The target was a bacterial YdeI/OmpD-associated family protein, possibly a single domain of it.

Target sequence: MPGNVKAALAKRELMETFRARPDYQQNDYLKWIALAVGPAAKDKRLQQMLEELETGGLFKGEPWTPPTPVTRATSKP

Starting antibody Fv, numbered sequentially along each chain: VH: EVQLVESGGGLVQPGGSLRLSCAASGFTSSNLDMHWVRQAPGKGLEWVAYINTYEGSIDYADSVKGRFTISADTSKNTAYLQMNSLRAEDTAVYYCSRYSFSASSPSSTEYWGQGTLVTVSS VL: DIQMTQSPSSLSASVGDRVTITCRASQAIDEYLAWYQQKPGKAPKLLIYAADLLESGVPSRFSGSGSGTDFTLTISSLQPEDFATYYCQSYRDLPTFGQGTKVEIK

Predicted starting complex, target first:
């Protein structure tokens, strides 16, 4: 993961949200940002990823529905 | 199946105009992330223009700026290259390429058409 | 304005040879370097992006390396289907292709 992408995820507190996406989305987001032509386009794609992670329901501008969650029993204090 | 099909090439006199089309089919995204790249006979590749309809980005190579205009109709999944004030040095095969999903792949990749020939000659 | 210079302009090699093609950028382009393969009469095909990342479906005999201004494409064991012209491309700013390297079999 490029350092600027990692820093941006951390700054926005989105790293856990990013890691909760399916593996193919994590990989394709990073590829999509890396392949953008020029620094401005790379930053635009980075900001779009961050917004989509915050809002949910989108992947690179297209509607996306999360798969059924895996449920585990947890204790709450 | 995924296809990119260029059309609109042909023979034109210097100073003339042509409009190229790049029709996309088999893609799941309506957003277009499209390049035009040309190759003069026996020569190397030259990037020409870029459009992304989601980002709203448009850029041109210096060699065509002011003469060529890239546009898109997302409802038709088609990008266009309007070429005005054509010169002999614009003679080339013009390729379109698209970075996008396909119906058969969850990962984005780069797709290319087979090209359309533009010949600018007296 | 980034200019890309490839070396050599052409080469001849035998099946099984290790082939190395170099690309030099006129200024630093970080990792924003791609390699393309083009066979006669066909559109180009992306092999490598971000200097060293292999595109899906590309054989593992292709590899990329380098940083800053100096980049290398390596074919570890040349196959008959690897006859082609290879282009590097900077995409740090606007895309800029190198002049190409034609690979011919001896």
């Amino acid at each position: 993961m490029p350092g600027n992408v990692k820093a941006a995820l951390a700054k926005r507190e989105l790293m856990e949200t990013f890691r909760a996406r399916p593996d193919y989305q994590q990989n394709d987001y990073l590829k999509w940002i890396a392949l953008a032509v020029g620094p401005a386009a790379k930053d635009k794609r980075l900001q779009q990823m961050l917004e989509e992670l915050e809002t949910g329901g989108l992947f690179k501008g297209e509607p996306w529905t999360p798969p059924t969650p895996v449920t585990r029993a947890t204790s709450k204090p | 199946e995924v296809q990119l099909v260029e059309s609109g090439g042909g023979l034109v006199q210097p100073g003339g105009s042509l409009r190229l089309s790049c029709a996309a089919s088999g893609f799941t995204s309506s957003n277009l992330d499209m390049h035009w790249v040309r190759q003069a006979p026996g020569k190397g590749l030259e990037w020409v223009a870029y459009i992304n309809t989601y980002e709203g980005s448009i850029d041109y190579a210096d060699s065509v700026k002011g003469r060529f205009t890239i546009s898109a109709d997302t409802s038709k999944n088609t990008a266009y290259l309007q070429m005005n004030s054509l010169r002999a040095e614009d003679t080339a095969v013009y390729y379109c390429s698209r970075y996008s999903f396909s119906a058969s792949s969850p990962s984005s990749t780069e797709y290319w058409g087979q090209g359309t020939l533009v010949t600018v000659s007296s | 304005d980034i200019q890309m210079t490839q070396s050599p302009s052409s080469l001849s090699a035998s099946v099984g040879d290790r082939v190395t093609i170099t690309c030099r950028a006129s200024q630093a382009i970080d990792e924003y370097l791609a390699w393309y393969q083009q066979k006669p009469g066909k559109a180009p095909k992306l092999l490598i992006y971000a200097a060293d990342l292999l595109e899906s479906g590309v054989p593992s005999r292709f590899s990329g390396s380098g940083s800053g201004t100096d980049f290398t494409l390596t074919i570890s064991s040349l196959q008959p289907e690897d006859f082609a012209t290879y282009y590097c491309q900077s995409y740090r700013d606007l895309p800029t292709f190198g002049q190409g390297t034609k690979v011919e079999i001896k």

Nobody measured binding here; all structures and outcomes came from computational prediction.

## Candidate 1

VH N52S was expected to strengthen the complex. The starting Fv had no reliable placement on the target, whereas the new CDR-H2 serine just grazed target R45. So faint a contact hardly explained the gain, but this became the current lead.

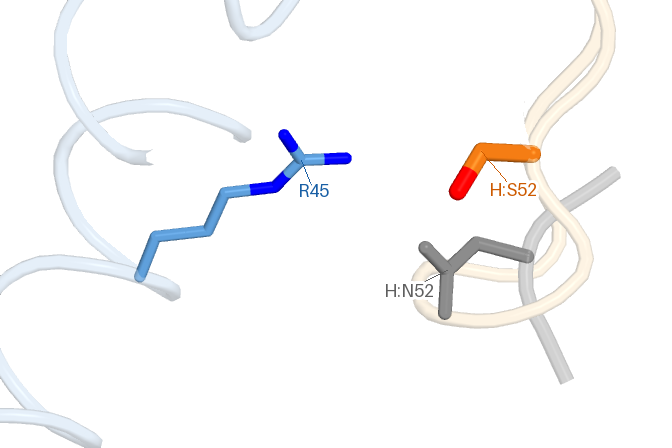
VH N52S near target R45, with the old side chain gray, the new one orange and target residues blue. Here and below, any dashes link polar atoms that lie close in one sampled model; a bond that most other predictions lack is treated as absent in the text.

## Candidate 2

With VH S29H + VH Y99F, the complex was likely about as tight as the current lead's. The CDR-H1 histidine rested against target E62, which serine had only brushed. In CDR-H3, phenylalanine packed against target K31 and L35 just as tyrosine had, suggesting the hydroxyl mattered little there. Neither swap was kept.

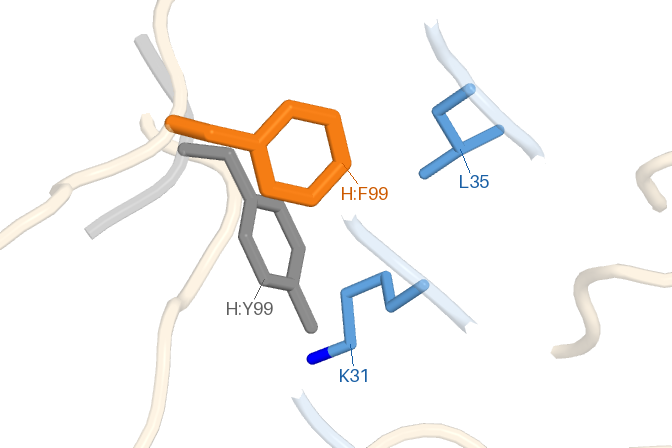
VH Y99F with target K31 and L35.

## Candidate 3

For VH S107G + VL Y91T, the predicted binding outlook was strongly positive. In CDR-L3, tyrosine had lain against target A34 and L35. Threonine instead hydrogen-bonded to the A34 backbone, keeping the position's main-chain bond to K42. The CDR-H3 glycine skimmed target Y24 and D28, where serine had made no lasting contact.

VH Y99 shifted from target L35 to W32, VH A103 reached target F59, and VL D30 reached target P2. Smaller residues may have let the loops settle better, though neither swap was tested alone. Both entered the current lead.

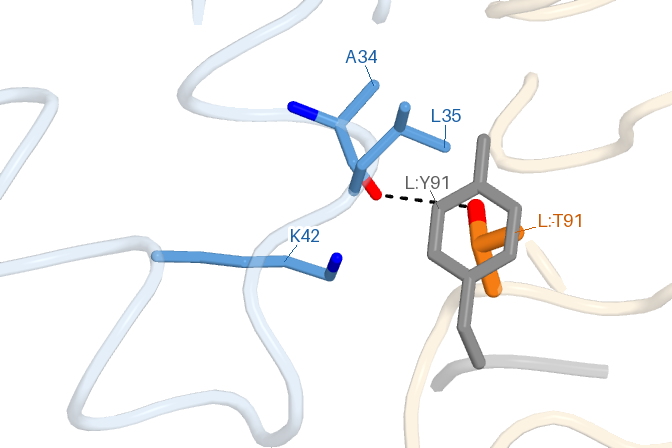
VL Y91T with target A34, L35 and K42.

## Candidate 4

VH S52L + VH G107A was predicted to weaken binding. VH S52 had by now formed a hydrogen bond to target R45, which leucine could not replace, and alanine touched the target as lightly as glycine had. VH Y50 and VH Y54 also lost their hold on R45, so the bulkier leucine may have disturbed CDR-H2. The pair was dropped.

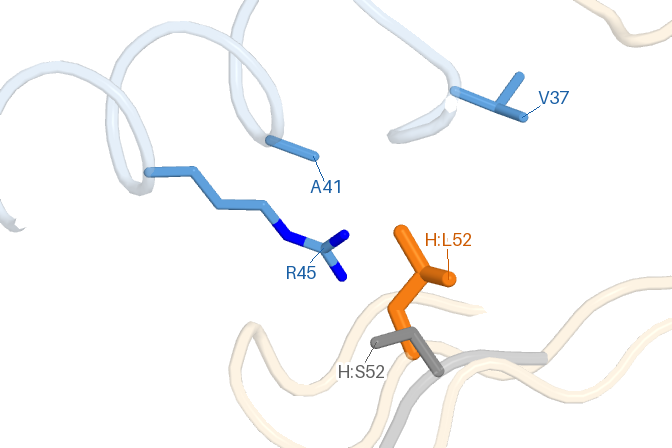
VH S52L with target V37, A41 and R45.

## Candidate 5

The complex bearing VH Y99Q was likely little different from the current lead's. Tyrosine had packed against target K31 and W32 and hydrogen-bonded to K60 and the D28 backbone. Glutamine kept only K31, while VL E55 and VL T91 picked up packing on target K31 and L35, perhaps compensating. The ring seemed dispensable despite its contacts, but the swap was not adopted.

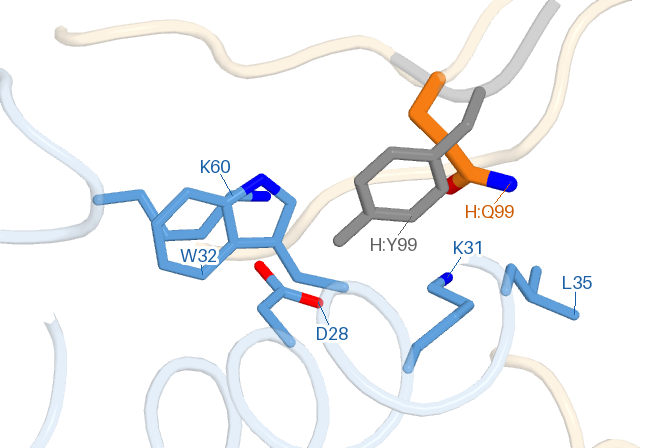
VH Y99Q with target D28, K31, W32, L35 and K60.

## Candidate 6

The outlook for VH H35Y + VL E31Y + VL T91F was for weaker predicted binding. The CDR-H1 tyrosine gained packing on target V37 and a hydrogen bond to the L35 backbone. However, the two VL rings gave up hydrogen bonds to the backbones of target M1 and A34, and VH S108 let go of target D28. The added packing apparently did not repay these polar losses, and all three were discarded.

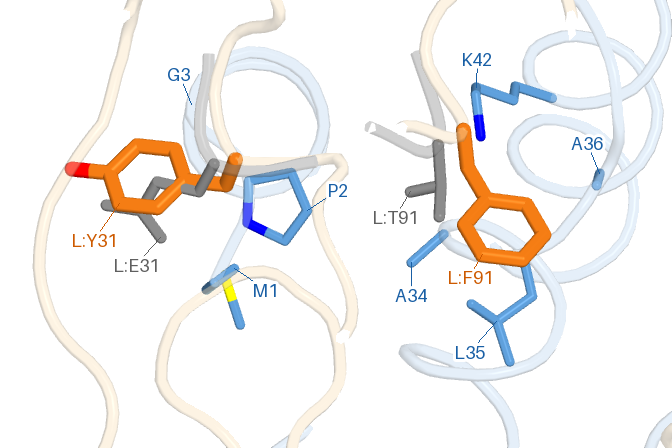
VL T91F and VL E31Y with target M1, P2, A34, L35 and K42.

## Candidate 7

VH Y54D + VL Y49Q + VL R92W was expected to tighten the complex. In CDR-L3, arginine had only skirted target G38, P39 and K42. Tryptophan packed on P39 and K42 and made a main-chain hydrogen bond to K42, plausibly because a flat ring suits proline and lysine's hydrocarbon stem better than another positive charge does.

The framework glutamine lost tyrosine's bond to the target N27 backbone but lay against K31 and L35, while VH F101 gained target D28 and K31. The CDR-H2 aspartate surrendered all of tyrosine's contacts with target W32, K44, R45 and Q48, and VH Y50 and VH S52 lost their R45 bonds. The trio became the current lead, with no way to apportion credit.

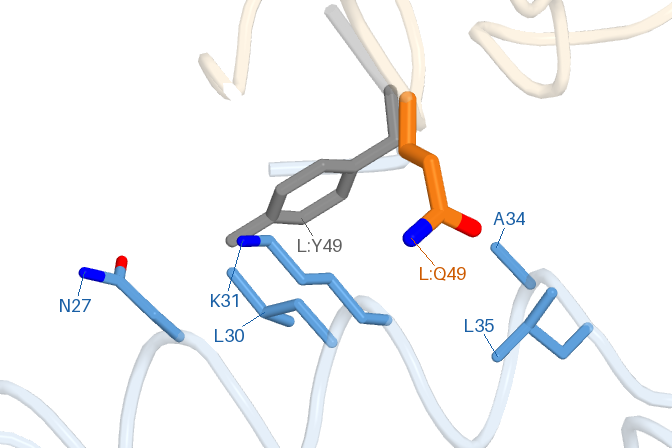
VL Y49Q with target N27, K31 and L35.

## Candidate 8

With VL Y32E, the complex was likely far looser. This CDR-L1 tyrosine had packed against target P2, N4, I33, A34 and K42 and hydrogen-bonded to N4. Glutamate retained only K42, now through a salt bridge, and VL W92 lost its P39 packing and K42 bond. A charge pair seemed a poor substitute for a ring spanning that patch, so tyrosine stayed.

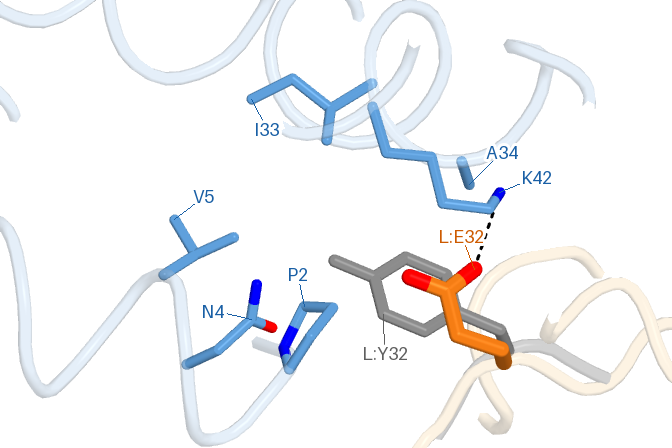
VL Y32E with target P2, N4, I33, A34 and K42.

## Candidate 9

For VH Y50V + VL Y32W, the computed binding outlook was strongly negative. The CDR-H2 valine only brushed target V37, on which tyrosine had packed. Tryptophan lay against target K31 and A34, abandoning P2, N4, I33 and K42, and VH F101 lost target D28 and K31. Aromatic character alone may not suffice at VL 32, although the valine confounded that reading. Neither was retained.

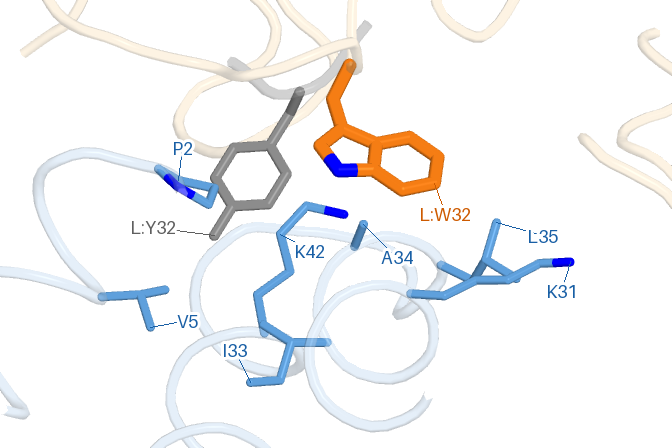
VL Y32W with target P2, K31, I33, A34 and K42.

## Candidate 10

VH D59F was predicted to leave binding roughly unchanged. Aspartate and phenylalanine both packed against target V37 from CDR-H2, so this spot appeared indifferent to charge. The bond from VH S108 to target D28 and the contact from VL Y32 to target I33 vanished at little apparent cost. The current lead stood.

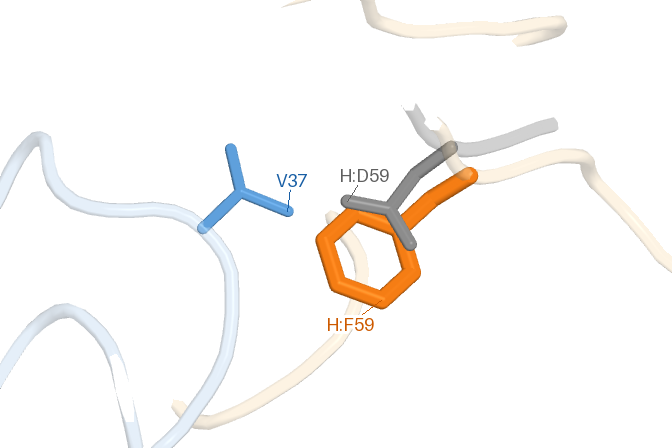
VH D59F with target V37.

## Candidate 11

The complex carrying VH F101Q + VH S108H + VL P95Y was likely much weaker. The CDR-H3 phenylalanine had nestled among target D28, K31, W32, L35 and K60, whereas glutamine made no stable contact. Histidine added bonds to target D28 and K60, and the CDR-L3 tyrosine engaged target L35 and V37. Since both gained contacts, losing the phenyl ring was the likeliest cause. The set was rejected.

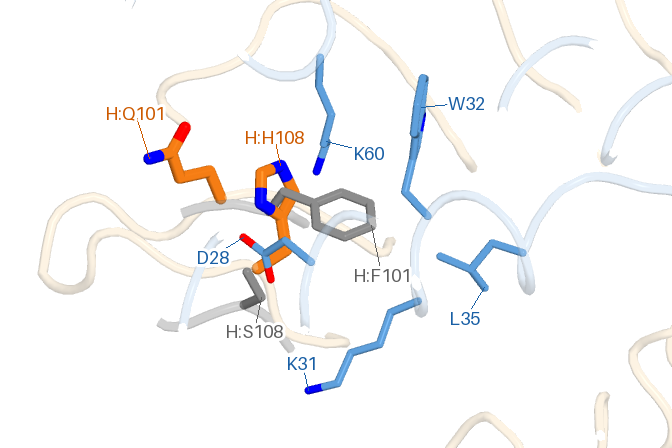
VH F101Q and VH S108H with target D28, K31, W32, L35 and K60.

## Candidate 12

For VH E55Y + VH F101K + VL Q49W, the modelled binding outlook was unfavorable. Lysine also lost every contact of VH F101. The CDR-H2 tyrosine traded a salt bridge with target R45 for packing on K44 and R45 and a bond to Q48, while VH D54 took over the bridge. Tryptophan moved off target L35 toward N27 and L30, keeping K31. The missing phenylalanine was again a suspect, and nothing was carried forward.

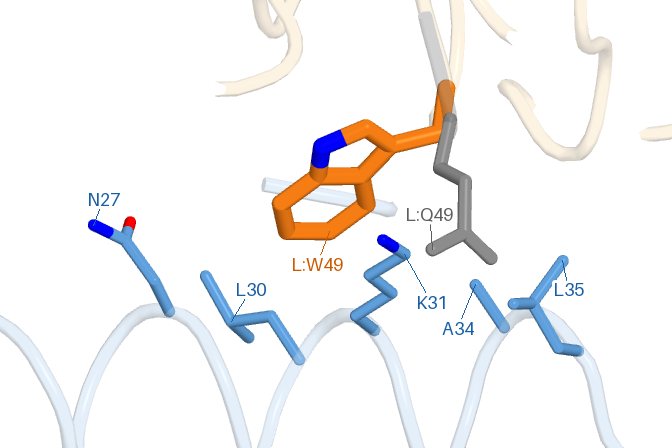
VL Q49W with target N27, L30, K31 and L35.

## Candidate 13

VL Y32Q + VL T91S was expected to weaken the complex severely. Of tyrosine's partners, glutamine held only target A34. Serine kept the bond to target K42 and added one to the A34 backbone, making it the less likely culprit. As with VL Y32E, VL W92 slipped off target P39, suggesting that the tyrosine supported its neighbor. Both swaps were dropped.

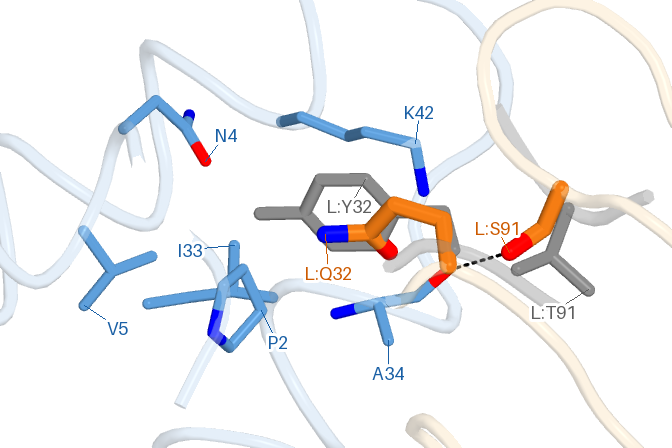
VL Y32Q and VL T91S with target P2, N4, I33, A34 and K42.

## Candidate 14

With VH E55Y + VH Y99L + VL E55D, the complex was likely far less tight. Leucine still packed on target L35 and added K31, and the CDR-L2 aspartate preserved the salt bridge to K31. But tyrosine forfeited the bridge to target R45, and VH F101, though unchanged, came away from target D28, K31 and W32. Either loss could have contributed, and the current lead remained.

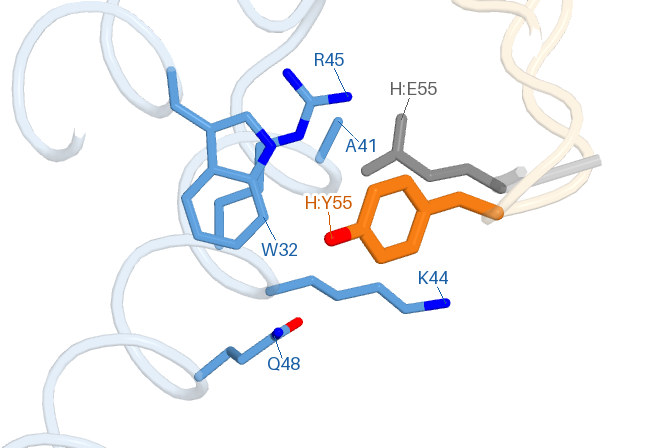
VH E55Y with target K44, R45 and Q48.

## Candidate 15

For VH D59G + VL E31P, the predicted binding outlook was negative. Glycine had no side chain to meet target V37. Proline still touched target P2 but lost glutamate's bond to the M1 backbone, and VL D30 lost P2 and its bonds to the G3 and N4 backbones. Proline may have distorted CDR-L1. Neither swap survived.

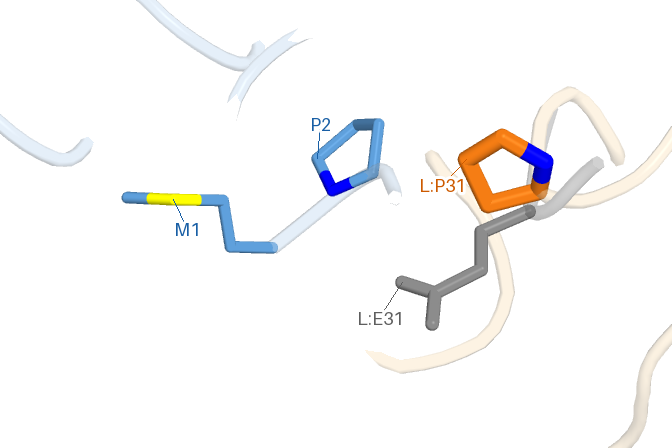
VL E31P with target M1 and P2.

## Candidate 16

VL E31F + VL W92Y was predicted to loosen the complex. Phenylalanine packed on target M1 and P2 without the hydrogen bond, and tyrosine barely reached P39 and K42, which tryptophan had covered. VL D30 and VL Y32 also lost contacts with target N4. The smaller ring and missing bond probably both mattered, and the pair was set aside.

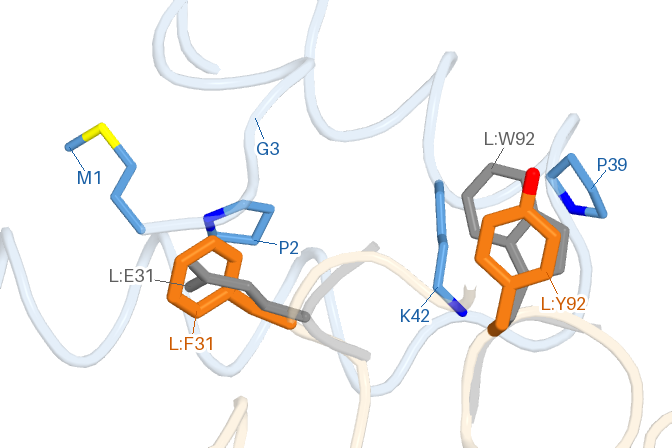
VL E31F and VL W92Y with target M1, P2, P39 and K42.

## What the predictions favored

The best design was candidate 7, carrying VH N52S + VH Y54D + VH S107G + VL Y49Q + VL Y91T + VL R92W. It had a confidently modelled interface and was predicted to bind far better than the start.

Final sequence: VH: EVQLVESGGGLVQPGGSLRLSCAASGFTSSNLDMHWVRQAPGKGLEWVAYISTDEGSIDYADSVKGRFTISADTSKNTAYLQMNSLRAEDTAVYYCSRYSFSASSPGSTEYWGQGTLVTVSS VL: DIQMTQSPSSLSASVGDRVTITCRASQAIDEYLAWYQQKPGKAPKLLIQAADLLESGVPSRFSGSGSGTDFTLTISSLQPEDFATYYCQSTWDLPTFGQGTKVEIK

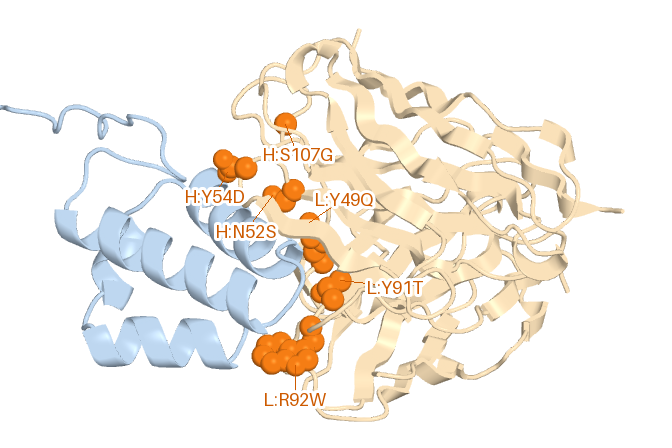
The final complex, with the target pale blue, the binder pale orange and side chains changed from the start as orange spheres.

The predictions favored three aromatic anchors: VL Y32 across target P2, N4, I33, A34 and K42; VH F101 among target D28, K31, W32, L35 and K60; and VL W92 on target P39 and K42. Only the first was tested by a lone swap.

Around them, the preferred design placed acids at VH D33 and VH E55 against target R45, and at VL E55 against target K31. VL D30 and VL E31 hydrogen-bonded to the target's N-terminal backbone. Small residues were favored at VH 52, VH 107 and VL 91, while VH 59 and VH 99 tolerated some variety.

The predictions argued against replacing the anchors, even to gain a salt bridge, and against adding bulk at the small positions. Rings or proline at VL 31 also appeared only in designs predicted to bind less well, though always alongside other swaps.